Designing a minibinder for a Phaeosphaeria nodorum CFEM protein

The surface this binder covers is mostly helical, with nonpolar side chains running among charged ones. It belongs to an extracellular CFEM domain-containing membrane protein from Phaeosphaeria nodorum. All structures here are predicted, and each outcome comes from comparing modelled interfaces, with nothing measured.

Target sequence: MRPAHILLSLLPALFPPARALPAQDDAFRVDRLIRKAGVEDRCIDYACHSFTPAKMCSHDQREHMQYVCWDIMHGGTGGFGETDRLGKMLVDGVRREMRVLERWVRHTEL

Starting 75-residue minibinder: MSEKKKKVLKEFVKLLDETGVFSEEEKEKIKTLEPEEALDYAIEVFKKKGYSEKEAALILHFILQHVRKEIFLNN

Each round makes swaps in the reference, the best design so far, and they carry forward only if the variant becomes the new reference. Target residues are always marked as the target's, and all others are the binder's.

Round 1. Q: Thr19, in helix 1, grazes target Leu33, and Ile71, in helix 4, rests on target Trp104. What happens with histidine in place of Thr19 and leucine in place of Ile71?
A: Computed binding goes up, and this becomes the reference. His19 brushes target Lys36 and Val39, while Leu71 keeps the tryptophan contact. These small changes do not clearly explain the gain, and neither swap can be credited alone.

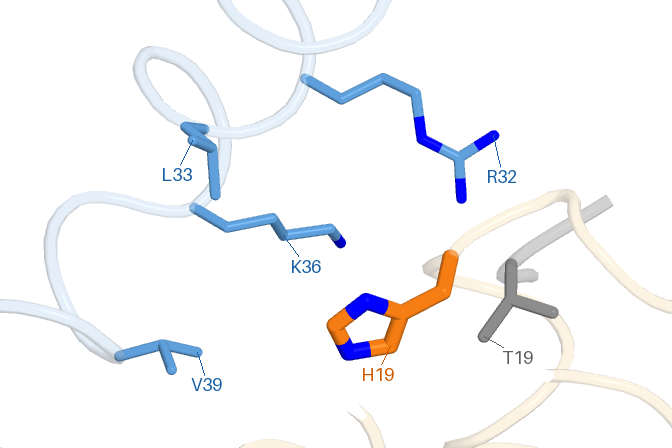
Histidine in place of Thr19 near target Leu33, Lys36 and Val39, with the old side chain gray, the new one orange and target residues blue. Throughout, dashed lines are the polar contacts of just the one model drawn; the text goes by what most predictions agree on, which may be fewer bonds.

Round 2. Q: In helix 4, Glu53 skims target Val91, while Leu58 nestles against target Val39, Cys43, Ile72, Met73 and Leu90. How does aspartate in place of Glu53 fare, together with glutamate in place of Leu58?
A: Predicted binding is much weaker, and the binder cannot be placed reliably. Burying a charge in that nonpolar pocket is the likelier cause.

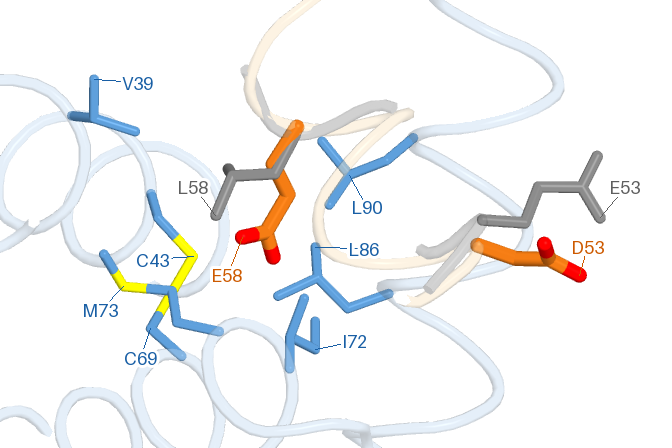
Glutamate in place of Leu58 and aspartate in place of Glu53, with target Val39, Cys43, Ile72, Met73 and Leu90.

Round 3. Q: Lys4, in helix 1, lies against target Trp104, Val105 and Thr108 and hydrogen-bonds to the threonine. What does glutamate in place of Lys4 do?
A: Computed binding drops sharply, leaving no trustworthy pose. Lysine offers a long carbon chain tipped with a hydrogen-bond donor, a combination the shorter, negative glutamate probably cannot replace.

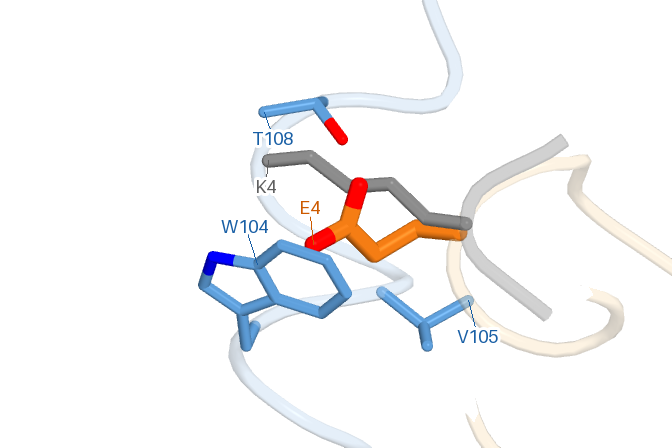
Glutamate in place of Lys4 beside target Trp104, Val105 and Thr108.

Round 4. Q: Leu39, in helix 3, contacts target Val94, Arg95 and Met98. Lys54, in helix 4, forms a salt bridge with target Asp84 and touches target Gly87. What follows from glutamine in place of Leu39 and leucine in place of Lys54?
A: The variant is predicted to bind far worse, with its position uncertain. A nonpolar contact turns polar and a charged partner turns greasy, and either could be responsible.

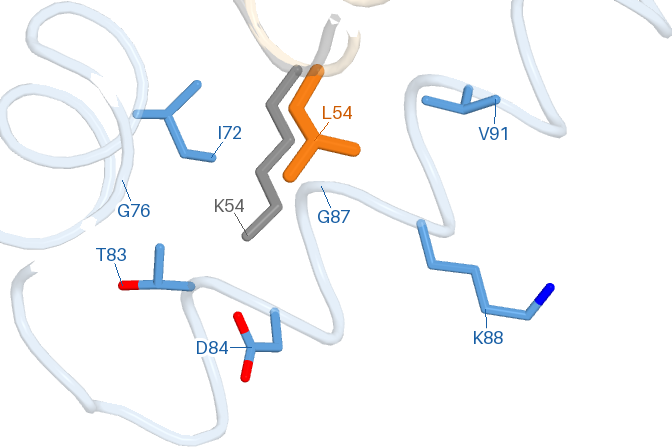
Leucine in place of Lys54 near target Thr83, Asp84 and Gly87.

Round 5. Q: Val67, in helix 4, touches target Leu101. What is the effect of tryptophan in place of Val67?
A: Predicted affinity is lower. Trp67 still meets that leucine, and Glu18 gains a salt bridge to target Lys36, but Lys4 and Val8 lose target Trp104, and Leu64 loses target Val94. The bulky ring may push neighboring contacts apart.

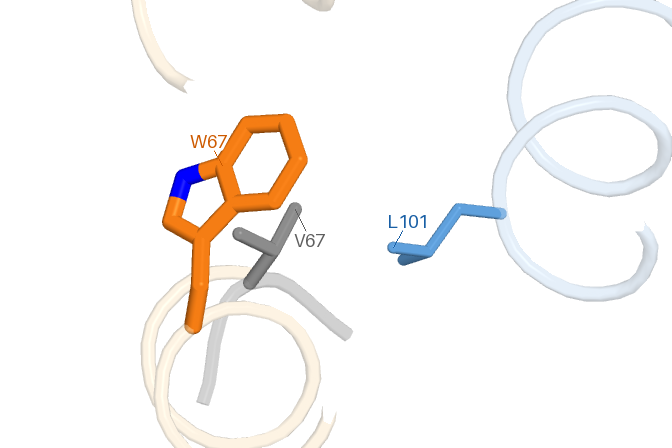
Tryptophan in place of Val67 beside target Leu101.

Round 6. Q: Ser2 has no lasting contact, His19 brushes target Lys36 and Val39, Lys54 pairs with target Asp84, and His61 sits against target Tyr46, Leu90, Gly93 and Val94. What comes of histidine in place of Ser2, aspartate in place of His19, threonine in place of Lys54 and isoleucine in place of His61?
A: Computed binding is about level, so the reference stays. His2 remains free, Asp19 pairs with target Arg35, Thr54 touches target Ile72, and Ile61 keeps the histidine's partners. The new contacts may offset the lost salt bridge.

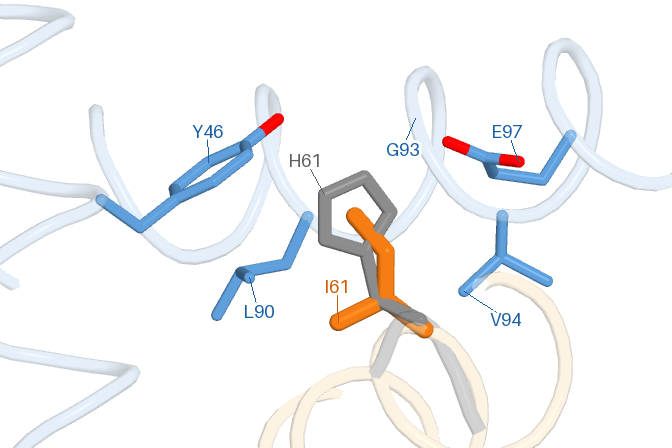
Isoleucine in place of His61 among target Tyr46, Leu90, Gly93 and Val94.

Round 7. Q: Lys48 and Leu73 have no regular target partner, Leu60 grazes target Val94, and Gln65 hydrogen-bonds to target Glu97. What about arginine in place of Lys48, glutamine in place of Leu60, leucine in place of Gln65 and phenylalanine in place of Leu73?
A: Predicted affinity is far lower, and no dependable pose emerges. Leucine cannot make the hydrogen bond, and glutamine suits a nonpolar neighbor poorly, but the cause is not isolated.

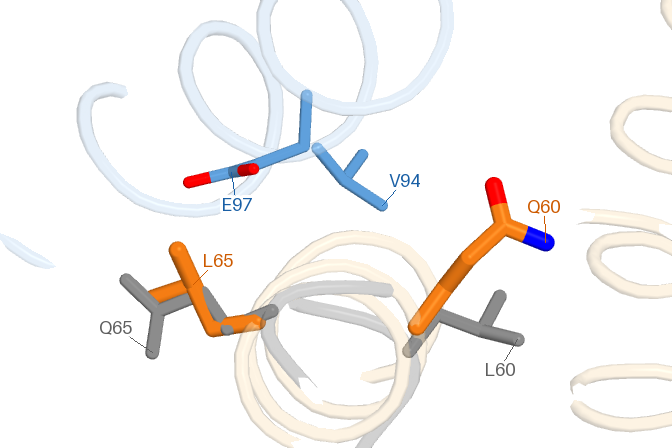
Leucine in place of Gln65 and glutamine in place of Leu60, with target Val94 and Glu97.

Round 8. Q: Leu73, late in helix 4, makes no steady contact. What does phenylalanine in place of Leu73 do alone?
A: Predicted binding is essentially unchanged. Phe73 also stays clear of the target, which suggests that the other swaps drove the loss in round 7.

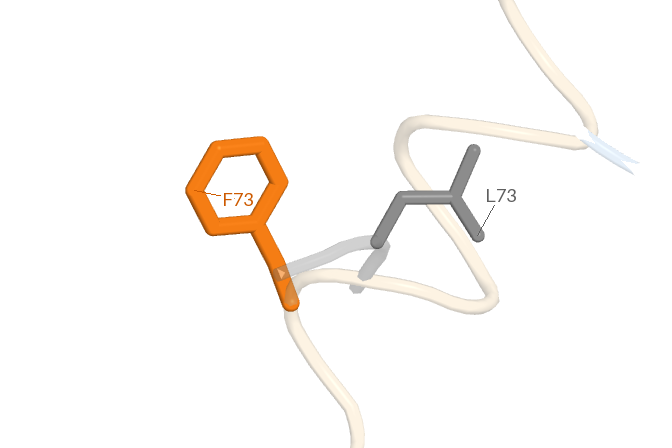
Phenylalanine in place of Leu73, with no target residue close enough to draw.

Round 9. Q: Val21, in a loop, has no consistent target contact. How does isoleucine in place of Val21 compare?
A: It is predicted to bind about as well and is not kept. Ile21 just reaches target Val30, and Gly20 gains a backbone hydrogen bond to target Arg29, while His61 loses target Tyr46. The small shifts seem to cancel.

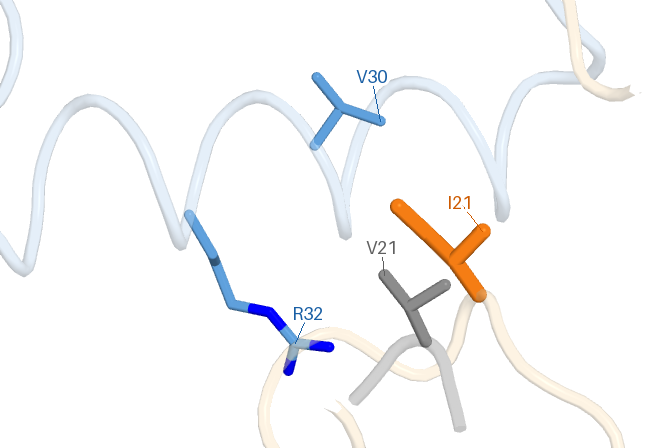
Isoleucine in place of Val21 near target Val30 and Arg32.

Round 10. Q: His19 lightly touches target Lys36 and Val39, and Phe62, in helix 4, lies on target Arg42 and Cys43. What happens with arginine in place of His19 and arginine in place of Phe62?
A: Computed binding falls steeply, and the pose becomes unreliable. Both new positive charges would sit near positive target side chains, so repulsion is plausible, as is the loss of aromatic packing.

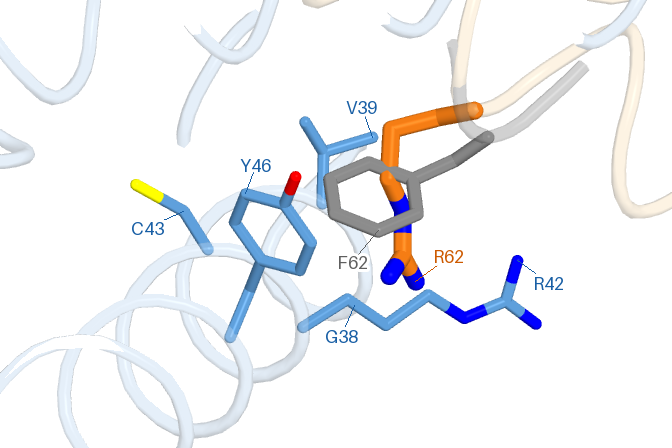
Arginine in place of Phe62 near target Arg42, Cys43 and Tyr46.

Round 11. Q: Lys4 holds target Trp104, Val105 and Thr108, Glu36 sits by the like-charged target Glu102, Glu53 skims target Val91, and Glu55 touches target Met73. What results from serine in place of Lys4, methionine in place of Glu36, phenylalanine in place of Glu53 and tryptophan in place of Glu55?
A: The set is expected to hurt binding. The pose shifts, with Met36 against target Arg95, Met98 and Arg99, Phe53 on target Val91, and Trp55 on target Ile34, Val39 and Met73. Ser4 still bonds to target Thr108 but misses Trp104, and Leu58, His61 and Phe62 each lose packing. Those losses may outweigh the gains.

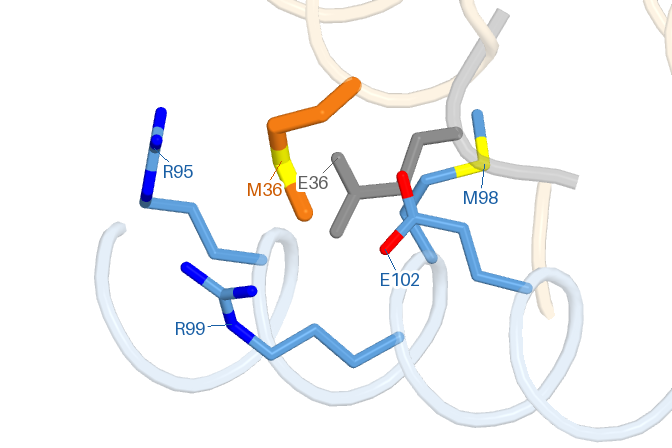
Methionine in place of Glu36 with target Arg95, Met98, Arg99 and Glu102.

Round 12. Q: Lys4 again meets target Trp104, Val105 and Thr108, Glu36 neighbors target Glu102, Glu53 grazes target Val91, and loop residue Gly50 is free. What about methionine in place of Lys4, phenylalanine in place of Glu36, glutamine in place of Gly50 and leucine in place of Glu53?
A: Predicted binding is far weaker, with no credible placement. Methionine lacks lysine's donor group, and replacing glycine may strain the loop, though any of the swaps could contribute.

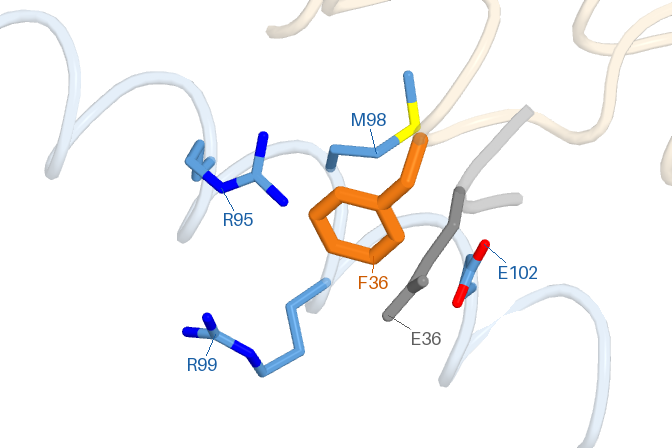
Phenylalanine in place of Glu36 with target Arg95, Met98, Arg99 and Glu102.

Round 13. Q: Gly20 has no steady partner, Leu39 contacts target Val94, Arg95 and Met98, Leu58 fills the pocket by target Ile72 and Leu90, and Phe62 covers target Arg42 and Cys43. What follows from phenylalanine in place of Gly20, methionine in place of Leu39, tryptophan in place of Leu58 and tryptophan in place of Phe62?
A: This variant is predicted to bind much worse and cannot be positioned with confidence. Tryptophans on adjacent helical turns may overcrowd the site, though the other swaps could also matter.

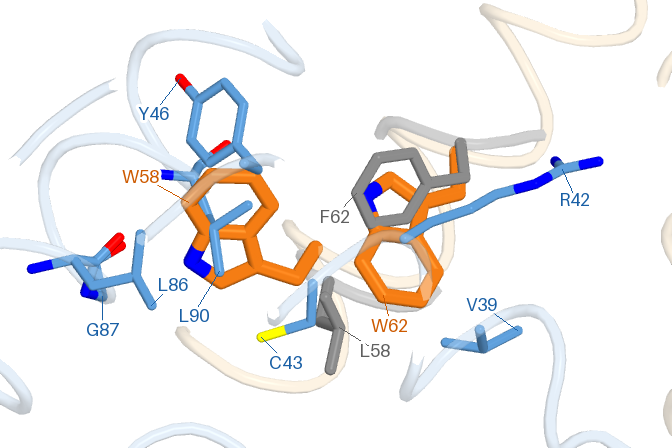
Tryptophan in place of both Leu58 and Phe62, with target Val39, Arg42, Cys43, Tyr46 and Leu90.

Round 14. Q: His19 brushes target Lys36 and Val39, and Glu55, in helix 4, rests on target Met73. How does tyrosine in place of His19 fare with glutamine in place of Glu55?
A: Computed binding hardly moves, and neither is retained. Tyr19 makes only glancing contacts. Gln55 reaches target Gly75 and hydrogen-bonds to the backbone of target Met73, which here brings no evident net gain.

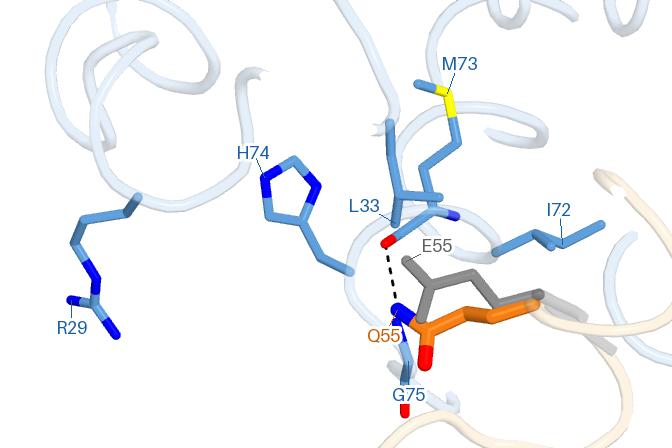
Glutamine in place of Glu55 near target Ile72, Met73, His74 and Gly75.

Round 15. Q: Leu64, in helix 4, presses against target Val94, Glu97 and Met98. What does glycine in place of Leu64 do?
A: Predicted affinity falls a long way, and the pose is in doubt. Glycine probably leaves a cavity in the interface and may also loosen the helix.

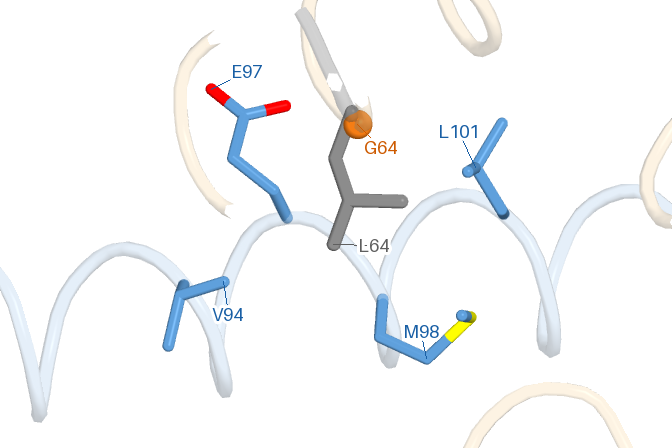
Glycine in place of Leu64 with target Val94, Glu97, Met98 and Leu101.

Round 16. Q: Lys54 pairs with target Asp84 and touches target Gly87. What is the effect of leucine in place of Lys54 alone?
A: Computed binding goes far down, without a reliable pose, so this swap could account for round 4 by itself. The lost salt bridge may be only part of the reason, since threonine was tolerated alongside other swaps in round 6. Leucine may also be too bulky and greasy for this polar spot.

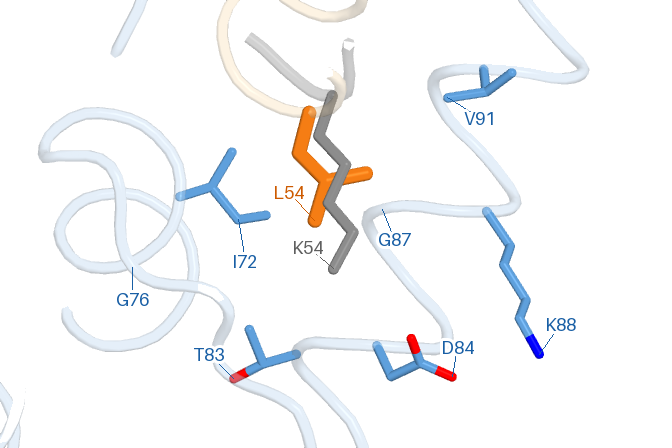
Leucine in place of Lys54 with target Ile72, Thr83, Asp84 and Gly87.

Round 17. Q: Along helix 4, Glu55 touches target Met73, Ala57 touches target Leu90 and Val91, Gln65 bonds to target Glu97, and Lys69 is free. What comes of glutamine in place of Glu55, tyrosine in place of Ala57, threonine in place of Gln65 and glutamate in place of Lys69?
A: Predicted binding is stronger, and all the swaps enter the reference. Gln55 bonds to the backbone of target Met73, Tyr57 extends to target Val94 and hydrogen-bonds to target Arg95, and Glu69 forms a salt bridge with target Arg42. Thr65 gives up the bond to target Glu97. Since Gln55 brought no gain in round 14, the tyrosine and glutamate are plausible contributors, though neither is tested alone.

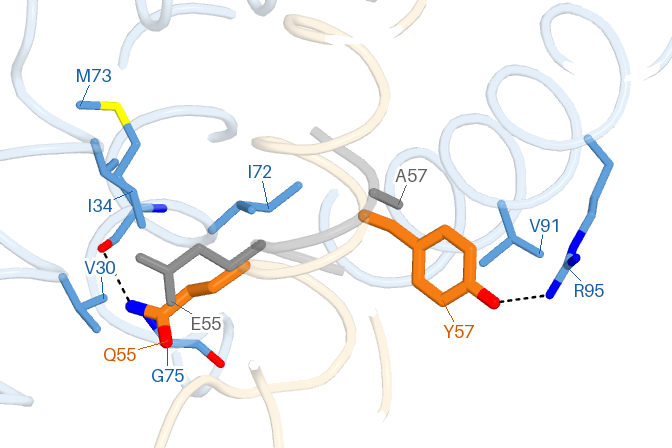
Glutamine in place of Glu55 and tyrosine in place of Ala57, with target Met73, Gly75, Val91 and Arg95.

Round 18. Q: His66, in helix 4, only just reaches target Arg42. What happens with aspartate in place of His66?
A: Predicted affinity is higher, making this the reference. Asp66 forms a salt bridge with that arginine, and Phe62 gains target Cys43 and Tyr46, although Tyr57 loses target Leu90. Matching the arginine's charge is the likely benefit.

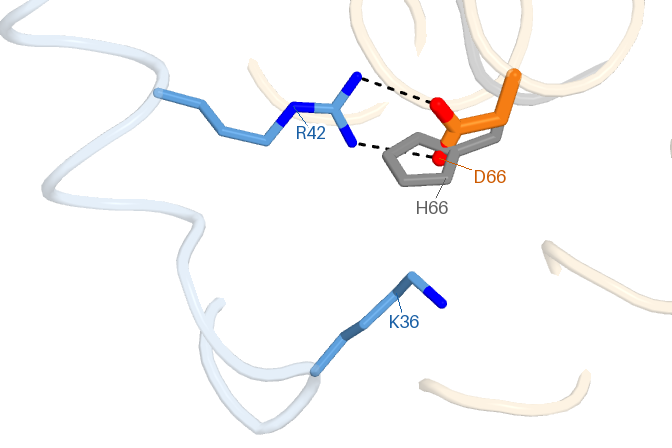
Aspartate in place of His66 near target Lys36 and Arg42.

Round 19. Q: Lys4 lies along target Trp104, Val105 and Thr108, hydrogen-bonding to the tryptophan's backbone and to the threonine. Phe46, in helix 3, grazes target Leu33. What about tryptophan in place of Lys4 and tryptophan in place of Phe46?
A: The pair is expected to hurt binding greatly. Trp4 keeps target Val105 and Thr108 but loses the hydrogen bonds, Trp46 has no steady contact, and both Trp4 and Val8 miss target Trp104. A disturbed helix 1 contact seems likely, though the swaps are not separated.

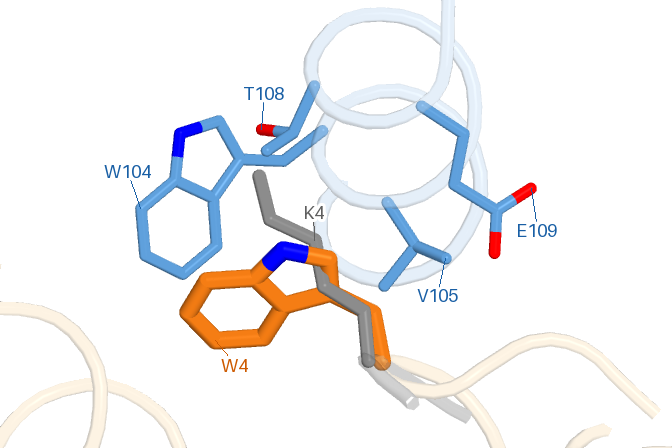
Tryptophan in place of Lys4 with target Trp104, Val105, Thr108 and Glu109.

The best design overall comes from round 18 and carries the swaps of rounds 1, 17 and 18. It is predicted to bind far better than the start, with a confidently modelled interface.

Final sequence: MSEKKKKVLKEFVKLLDEHGVFSEEEKEKIKTLEPEEALDYAIEVFKKKGYSEKQAYLILHFILTDVREELFLNN

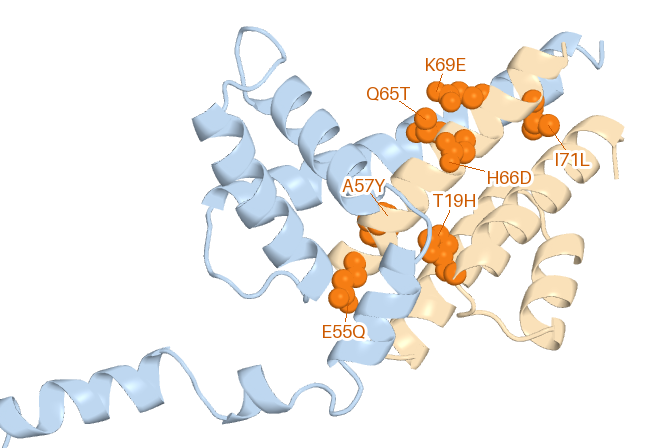
The whole final complex, with the target pale blue, the binder pale orange and side chains that differ from the start as orange spheres.

The predictions favor a closely fitted, largely nonpolar core centered on binder helix 4. Leu58 fills the pocket formed by target Val39, Cys43, Ile72 and Leu90, and Phe62 covers target Arg42, Cys43 and Tyr46. Leu39 and Leu64 meet target Val94 and Met98, Val8 and Val67 meet target Leu101, and Leu71 and Phe72 rest on target Trp104. Position 61 appears to accept histidine or isoleucine.

Around that core, they favor matched polar partners: aspartate at 66 for target Arg42, lysine at 54 for target Asp84, and lysine at 4 for target Trp104 and Thr108. Every variant that replaces Lys4 is predicted to bind worse. Gln55 and Tyr57 add hydrogen bonds to target Met73 and Arg95, though they are supported only as part of a group.

The clearest things to avoid are glutamate at binder position 4, leucine at 54, glycine at 64 and tryptophan at 67. Combined swaps also suggest, less certainly, that the predictions disfavor charged or oversized side chains at binder positions 58 and 62.